# Fitting a nanobody to a charged and hydrophobic site on a DUF3781 protein

Lysine and arginine pose an awkward problem for a binder, because each carries a charge at the end of a long, partly hydrophobic stalk. A partner can pair with the charge, lie against the stalk or reach past it to the backbone. The site on this DUF3781 domain-containing protein from Bacillota set such residues beside a helical face of mixed polarity, and a nanobody had to accommodate both surfaces.

Target sequence: MSKQSVILELIRTHICYTPRVFQRINKKLAVNLSEVEIKDLVNHILIQPDEIKRCGKNYYIRSRKARIELTVNAGNYRLITASKYTEVDGF

Starting nanobody: QLQLVESGGGLVQAGGSMRLSCAASGTILLYSMGWHRQAPGKQRELVAKINLFRAEYDDSVKGRFTISRDNTKNTVYLQMNSLKVEDTAVYYCAAEQFIPGSPTYWGQGTQVTVSS

A model of the two together, with the target as the first chain:
């Protein structure tokens, strides 16, 4: 197993949510998703993200097709936020 | 798996408007949805795509076409205004998962014909 695959598995199995993160994500992405829908979105991105990197206290996980970057605390695996991410394959 | 059915095509005068619909057999929430078109004798080209919050357009249709999605109805729309004869094509709905390397699902297409 690569180091990145181990880190991804730890994130997938330990990711956790505070109640406030759902409103924050809806605001940051300009969407109106339920808690279940946000969890489904996050879990889907974590299946096979395009990039995972650590910077300071956080992991940053990117999906090009979703145009989303997840920020996860590396110490306790709390989802901090989700932000719009721009890296375009076509147009 | 995910099945897509386009509707709304037909004959329209140049300068006119038309709305295409794409009904999906299941939830489209976790898909990037798009419209492609293929004119006779030409290759299929991407017209517009939309993920959860962003729409992107080919330069030839910017300002005239609007893609939108209704996740509660699992439907994607293409509003086409100021139509030109060169917009004549078969229009296809497409769906891609956010996972790299996943297959694209295609509809069977709907004909749009713009007369002068």
């Amino acid at each position: 197993m690569s180091k990145q695959s181990v880190i991804l598995e730890l994130i997938r199995t330990h990711i956790c949510y505070t109640p406030r993160v759902f409103q924050r994500i809806n605001k940051k992405l300009a969407v109106n998703l339920s808690e279940v829908e946000i969890k489904d979105l996050v879990n889907h991105i974590l299946i096979q993200p395009d990039e995972i990197k650590r910077c300071g206290k956080n992991y940053y996980i990117r999906s090009r097709k979703a145009r989303i970057e997840l920020t996860v605390n590396a110490g306790n695996y709390r989802l901090i936020t989700a932000s719009k991410y721009t890296e375009v394959d076509g147009f | 798996q995910l099945q897509l059915v386009e509707s709304g095509g037909g004959l329209v005068q140049a300068g006119g408007s038309m709305r295409l619909s794409c009904a999906a057999s299941g939830t489209i929430l976790l898909y990037s949805m798009g419209w492609h078109r293929q004119a006779p004798g030409k290759q299929r080209e991407l017209v517009a795509k939309i993920n959860l919050f962003r729409a992107e357009y080919d330069d030839s249709v910017k300002g005239r076409f609007t893609i939108s999605r209704d996740n509660t109805k699992n439907t994607v729309y293409l509003q086409m205004n100021s139509l030109k004869v060169e917009d004549t094509a078969v229009y296809y709905c497409a769906a891609e998962q956010f996972i790299p390397g996943s297959p694209t699902y295609w509809g069977q297409g709907t004909q749009v014909t713009v007369s002068s």

All structures and changes in binding described here were predicted by a computational model, and none was observed experimentally. Residues are numbered sequentially along each chain, without an antibody numbering scheme.

In the starting model, the nanobody's CDR1 lay against target E37, D40, L41 and H44, while CDR2 met target A66, R67 and K84. CDR3 spanned the region from target H44 and Q48 to the loop bearing K65. Each mutant was built on, and compared with, the best design so far, called the baseline.

## 1. F to L at position 98 and I to S at position 99

This CDR3 double mutant was predicted to bind worse than the start. Binder F98 had rested against target L41, H44, K65 and A66, and binder I99 against target H44, I47 and Q48. The mutant could not be placed reliably. Loss of hydrophobic surface was a plausible cause, although neither substitution could be blamed alone.

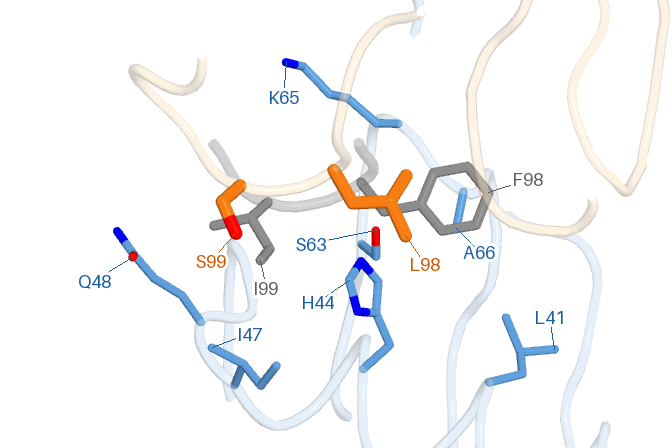
F98L and I99S overlaid on the earlier pose near target L41, H44, I47 and K65, with old side chains gray, new ones orange and target residues blue. Dashes in these pictures mark polar contacts in a single prediction; some don't hold up in repeat predictions, and the text doesn't count them.

## 2. S to D at position 102

The calculation disfavored aspartate at this CDR3 position. Binder S102 had only grazed target K65. An acid near a lysine might seem attractive, but the model gave no dependable pose, leaving neither evidence of a salt bridge nor an explanation for the penalty.

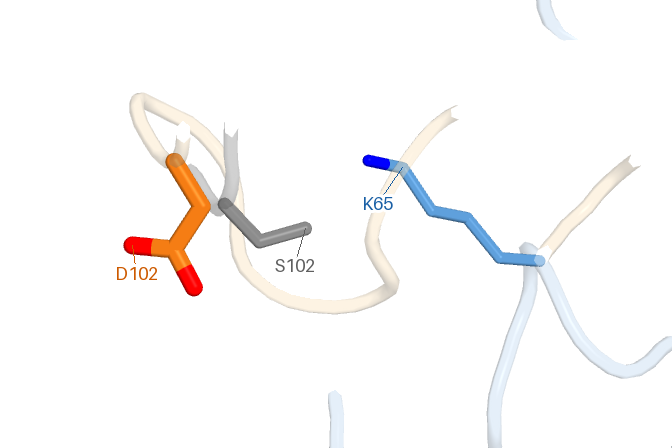
S102D superimposed on the earlier pose beside target K65.

## 3. P to Y at position 100

The tyrosine mutant was predicted to bind worse, so the start remained the baseline. Binder P100 had leaned on target Q48, and the mutant's placement was uncertain. The large ring may have been hard to accommodate at this part of CDR3.

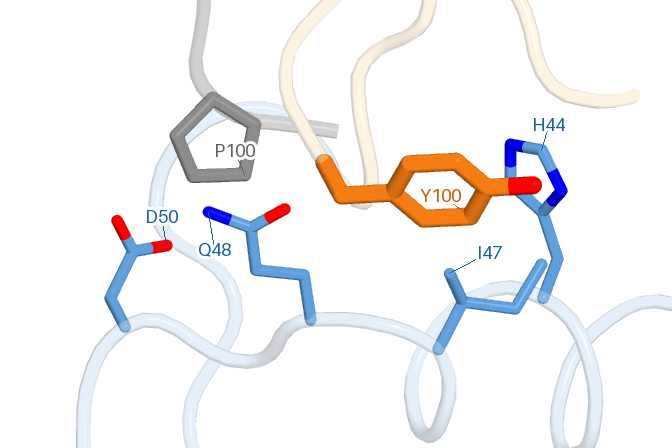
P100Y laid onto the earlier pose near target H44, I47, Q48 and D50.

## 4. R to L at position 54

This CDR2 substitution was favored by the calculation and entered the baseline. Binder R54 had hydrogen-bonded to target T86, but it also held its positive charge close to target R67. Leucine gave up the bond and packed against that arginine. Replacing repulsion with nonpolar contact probably outweighed the loss.

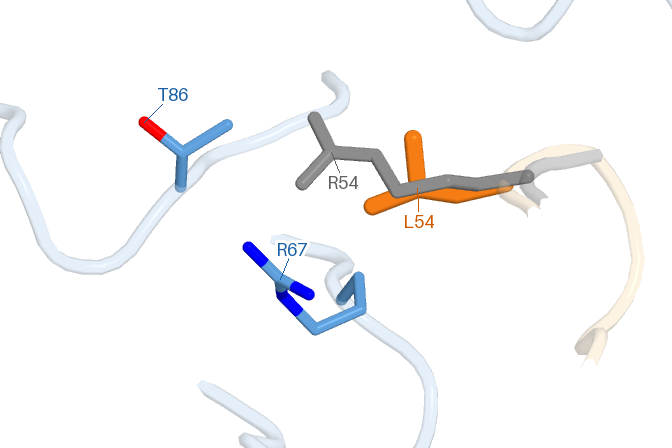
R54L with target R67 and T86.

## 5. F to Y at position 53 and E to M at position 56

Predicted binding improved with this CDR2 pair, and both substitutions were carried forward. Binder F53 had touched target R67, I68 and K84. Tyrosine left I68, kept the others and hydrogen-bonded to the R67 backbone. At binder position 56, a salt bridge to target R67 gave way to methionine lying against target F91.

Elsewhere, binder N51 gained packing with target A66, and binder Q97 with target H44. The pair evidently could afford to lose the salt bridge, but the credit could not be divided between them.

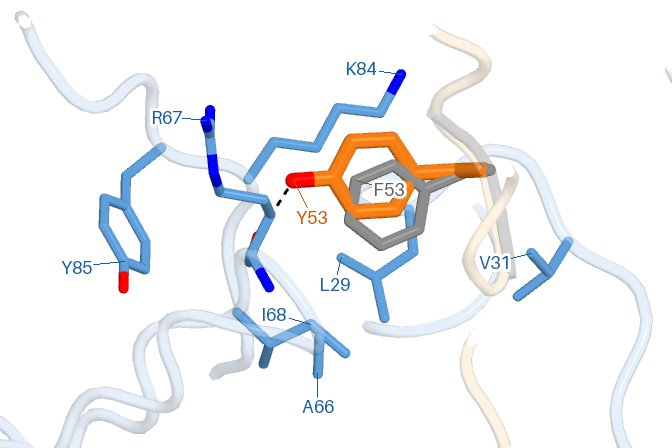
F53Y among target A66, R67, I68 and K84.

## 6. F to I at position 98

Isoleucine was disfavored relative to the new baseline. It still met target H44, K65 and A66, but fell short of L41. Binder L52 also shifted from target L41 to V31, while binder Q97 and I99 lost target H44 and Q48, respectively. A shorter, branched side chain apparently could not span the space filled by the ring.

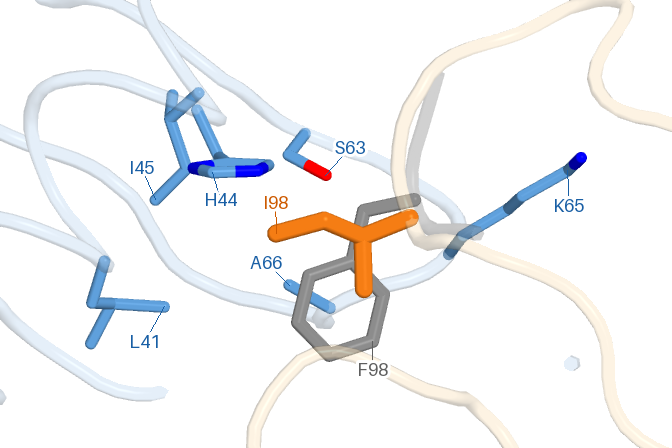
F98I facing target L41, H44, K65 and A66.

## 7. S to L at position 32

This CDR1 mutant was predicted to bind far better and became the baseline. Serine had scarcely reached target K65, whereas leucine packed against it. New hydrogen bonds to that lysine also appeared from binder S102 and the backbones of binder Q97 and I99. The leucine probably braced the lysine's flexible stalk, holding it where CDR3 could engage its polar end.

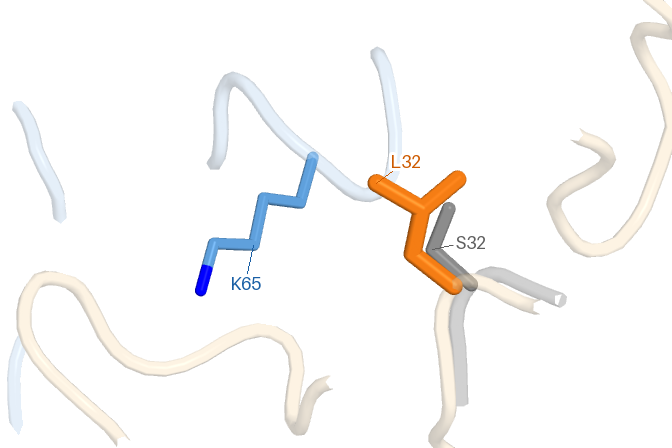
S32L next to target K65.

## 8. F to L at position 98

Leucine at position 98, this time alone, worsened predicted binding. Like isoleucine, it retained target H44, K65 and A66 but lost L41, and binder Q97 again came away from target H44. Moving the branch point did not help, which suggested that the ring's reach or flatness mattered beyond simple hydrophobicity.

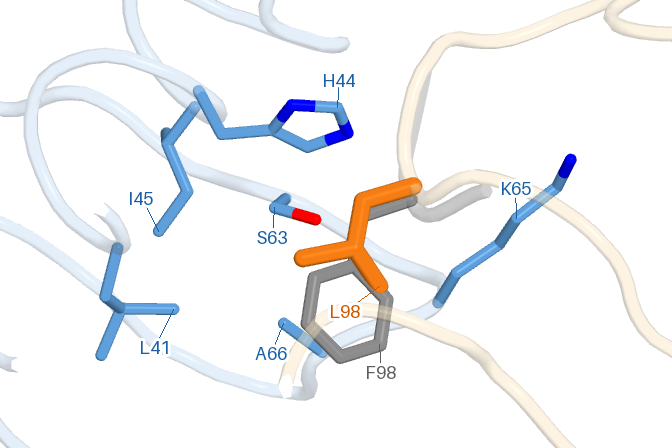
F98L amid target L41, H44, K65 and A66.

## 9. F to Y at position 98 and I to L at position 99

The calculation rated this pair about level with the baseline, which was kept. Binder Y98 preserved the phenylalanine's contacts, including target L41. Binder L99 retained target H44 and I47 and its backbone hydrogen bond to target K65, but lost Q48, while binder L30 slipped off target D40. Those losses seemed tolerable with an aromatic and an aliphatic side chain still in place.

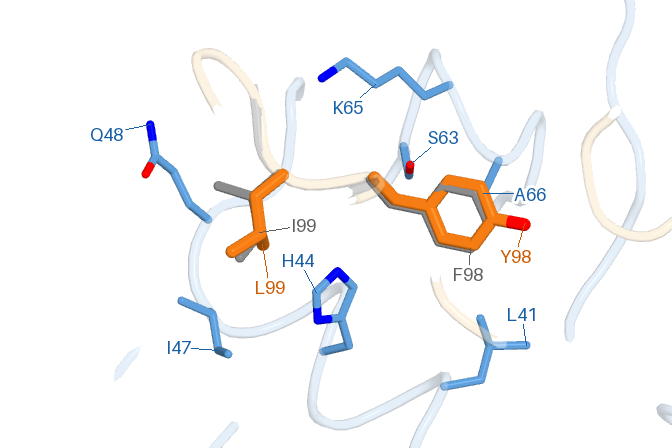
F98Y and I99L against target L41, H44, I47, Q48 and K65.

## 10. Y to F at position 53 and F to L at position 98

This mutant was predicted to bind far worse. Binder F53 regained target I68 but lacked the hydrogen bond to the R67 backbone, and binder L98 lost both target L41 and H44. Binder Q97 also left H44, while binder M56 picked up target G90. Since leucine alone had cost less in mutant 8, removing the hydroxyl appeared to compound the damage in this setting.

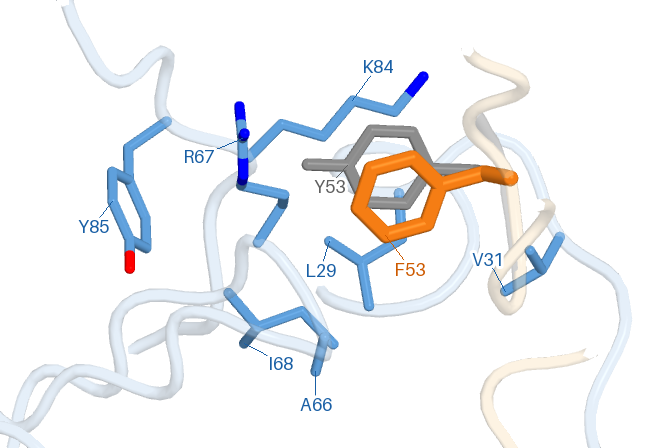
Y53F near target R67, I68 and K84.

## 11. N to W at position 51

The calculation strongly disfavored tryptophan here in CDR2. Binder N51 had nestled against target A66 and hydrogen-bonded to the backbone of target K65 and A66. No trustworthy pose emerged for the mutant. A bulky indole probably could neither fit so close to the main chain nor reproduce the amide's bonding.

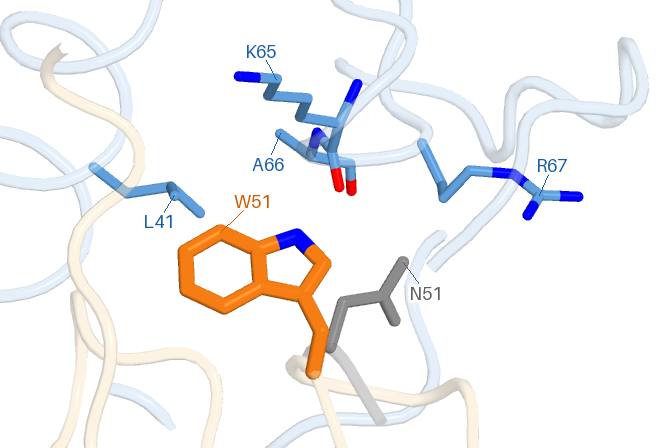
N51W overlaid on the earlier pose at target K65, A66 and R67.

## 12. Q to L at position 97

Predicted binding was essentially unchanged by this CDR3 substitution, and it was not retained. Like glutamine, leucine lay against target H44 and bonded to target K65 through its backbone, although binder L30 lost target D40. The side-chain amide seemed dispensable, as expected when the main chain supplies the hydrogen bond.

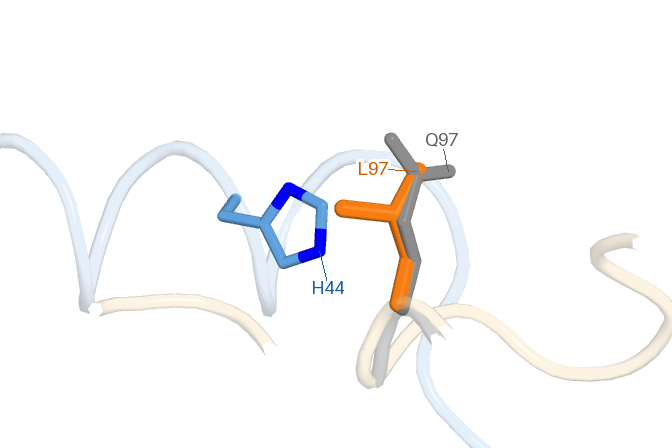
Q97L alongside target H44.

## 13. F to Y at position 98

Tyrosine alone was neither favored nor disfavored, so phenylalanine stayed. The new ring covered target L41, H44, K65 and A66 as before, and an added backbone hydrogen bond with H44 brought no evident benefit. The aromatic ring appeared to be the useful feature.

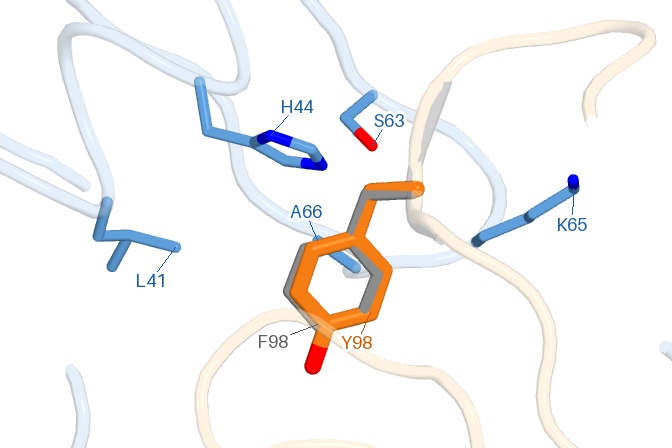
F98Y surrounded by target L41, H44, K65 and A66.

## 14. Y to W at position 53 and P to Q at position 100

Together these substitutions were disfavored. Binder W53 hydrogen-bonded to the backbone of target A66 and R67 and extended its packing to Y85. Binder Q100 formed main-chain and side-chain hydrogen bonds with target Q48 but lost the proline's contact with target D50. Binder L29 gained target L33, while binder L54 separated from target R67.

The contacts did not readily explain the result. New hydrogen bonds need not pay off, since polar groups must shed water to form them.

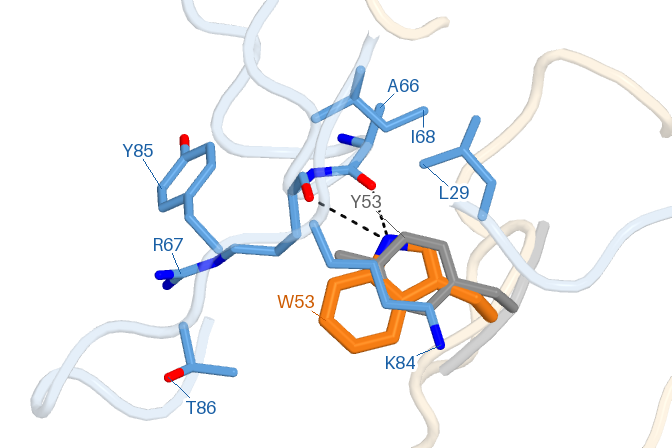
Y53W beside target A66, R67, K84 and Y85.

## 15. N to S at position 51

The serine mutant was predicted to bind worse. It still touched target A66, but the hydrogen bonds to the target backbone at K65 and A66 were gone. Serine was probably too short to make them. With tryptophan also disfavored, the position seemed to need asparagine's particular length and polar geometry.

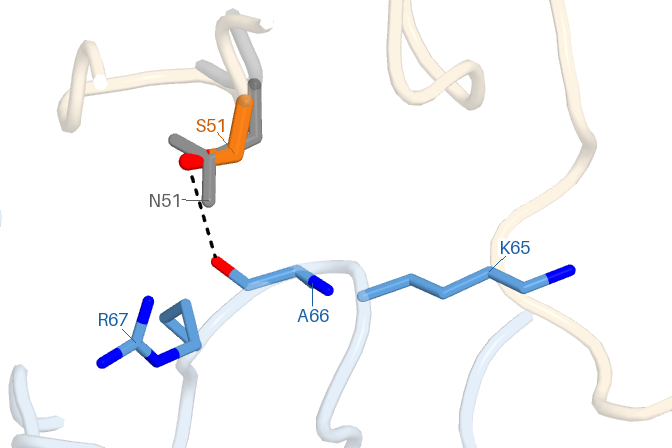
N51S opposite target K65, A66 and R67.

## 16. L to F at position 30 and P to A at position 100

This pair was predicted to bind about as well as the baseline and was not adopted. Binder F30 kept target H44 but gave up D40 and L41. Binder A100 retained target Q48 and D50 and added a main-chain hydrogen bond with Q48.

Elsewhere, binder L29 reached target L33, binder F98 traded packing on target H44 for a backbone hydrogen bond with S63, and binder I99 lost its bond to target K65. Gains and losses may have cancelled, but proline was not indispensable in this combination.

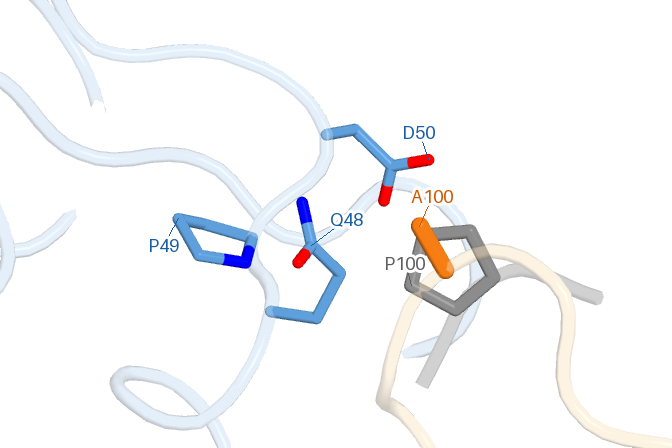
P100A with target Q48, P49 and D50.

## 17. Y to F at position 53 and Q to D at position 97

The calculation found little difference between this mutant and the baseline, which stood. Binder F53 lost the bond to the target R67 backbone while adding contact with target L29 and I68. Binder D97 hydrogen-bonded to target H44 and kept its backbone bond to target K65. Binder M56 gained target G90, whereas binder L30, F98 and S102 lost their links to target D40, H44 and K65, respectively.

Either aspartate compensated for the missing hydroxyl, or the hydroxyl mattered little while position 98 remained aromatic.

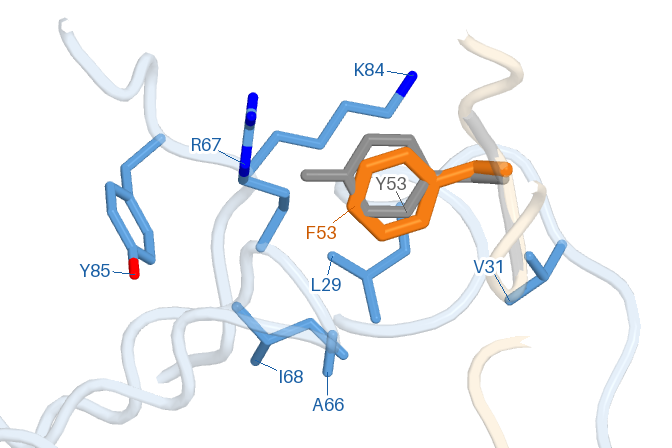
Y53F among target L29, R67, I68 and K84.

## The best design and what the target favored

Mutant 7 ranked best overall and was predicted to bind far better than the start, with a confidently modelled interface. It carried S to L at position 32, F to Y at position 53, R to L at position 54 and E to M at position 56.

Final nanobody: QLQLVESGGGLVQAGGSMRLSCAASGTILLYLMGWHRQAPGKQRELVAKINLYLAMYDDSVKGRFTISRDNTKNTVYLQMNSLKVEDTAVYYCAAEQFIPGSPTYWGQGTQVTVSS

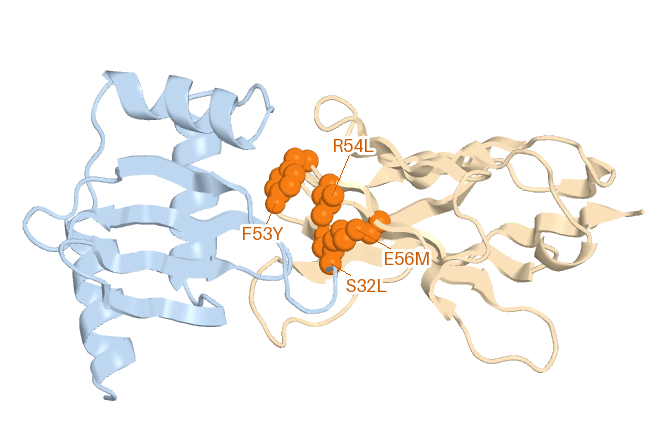
The whole final complex, with the target pale blue, the binder pale orange and side chains that differ from the start as orange spheres.

The predictions favored a binder that enclosed target K65, with leucine at position 32 against it, a salt bridge from E96 and hydrogen bonds from the CDR3 backbone. They also favored asparagine at binder position 51 to engage the target's main chain, and phenylalanine or tyrosine at 98 to reach target L41. Beside target R67, leucine was preferred to arginine at binder position 54. Binder Y53 and M56 were favored as a pair, although the hydroxyl's value appeared to depend on context.

There was latitude at binder position 97 and, in the combinations tried, at 30, 99 and 100. The calculation argued against like charge near target R67 and, on the binder, against leucine or isoleucine at 98, serine or tryptophan at 51, tyrosine at 100 and aspartate at 102.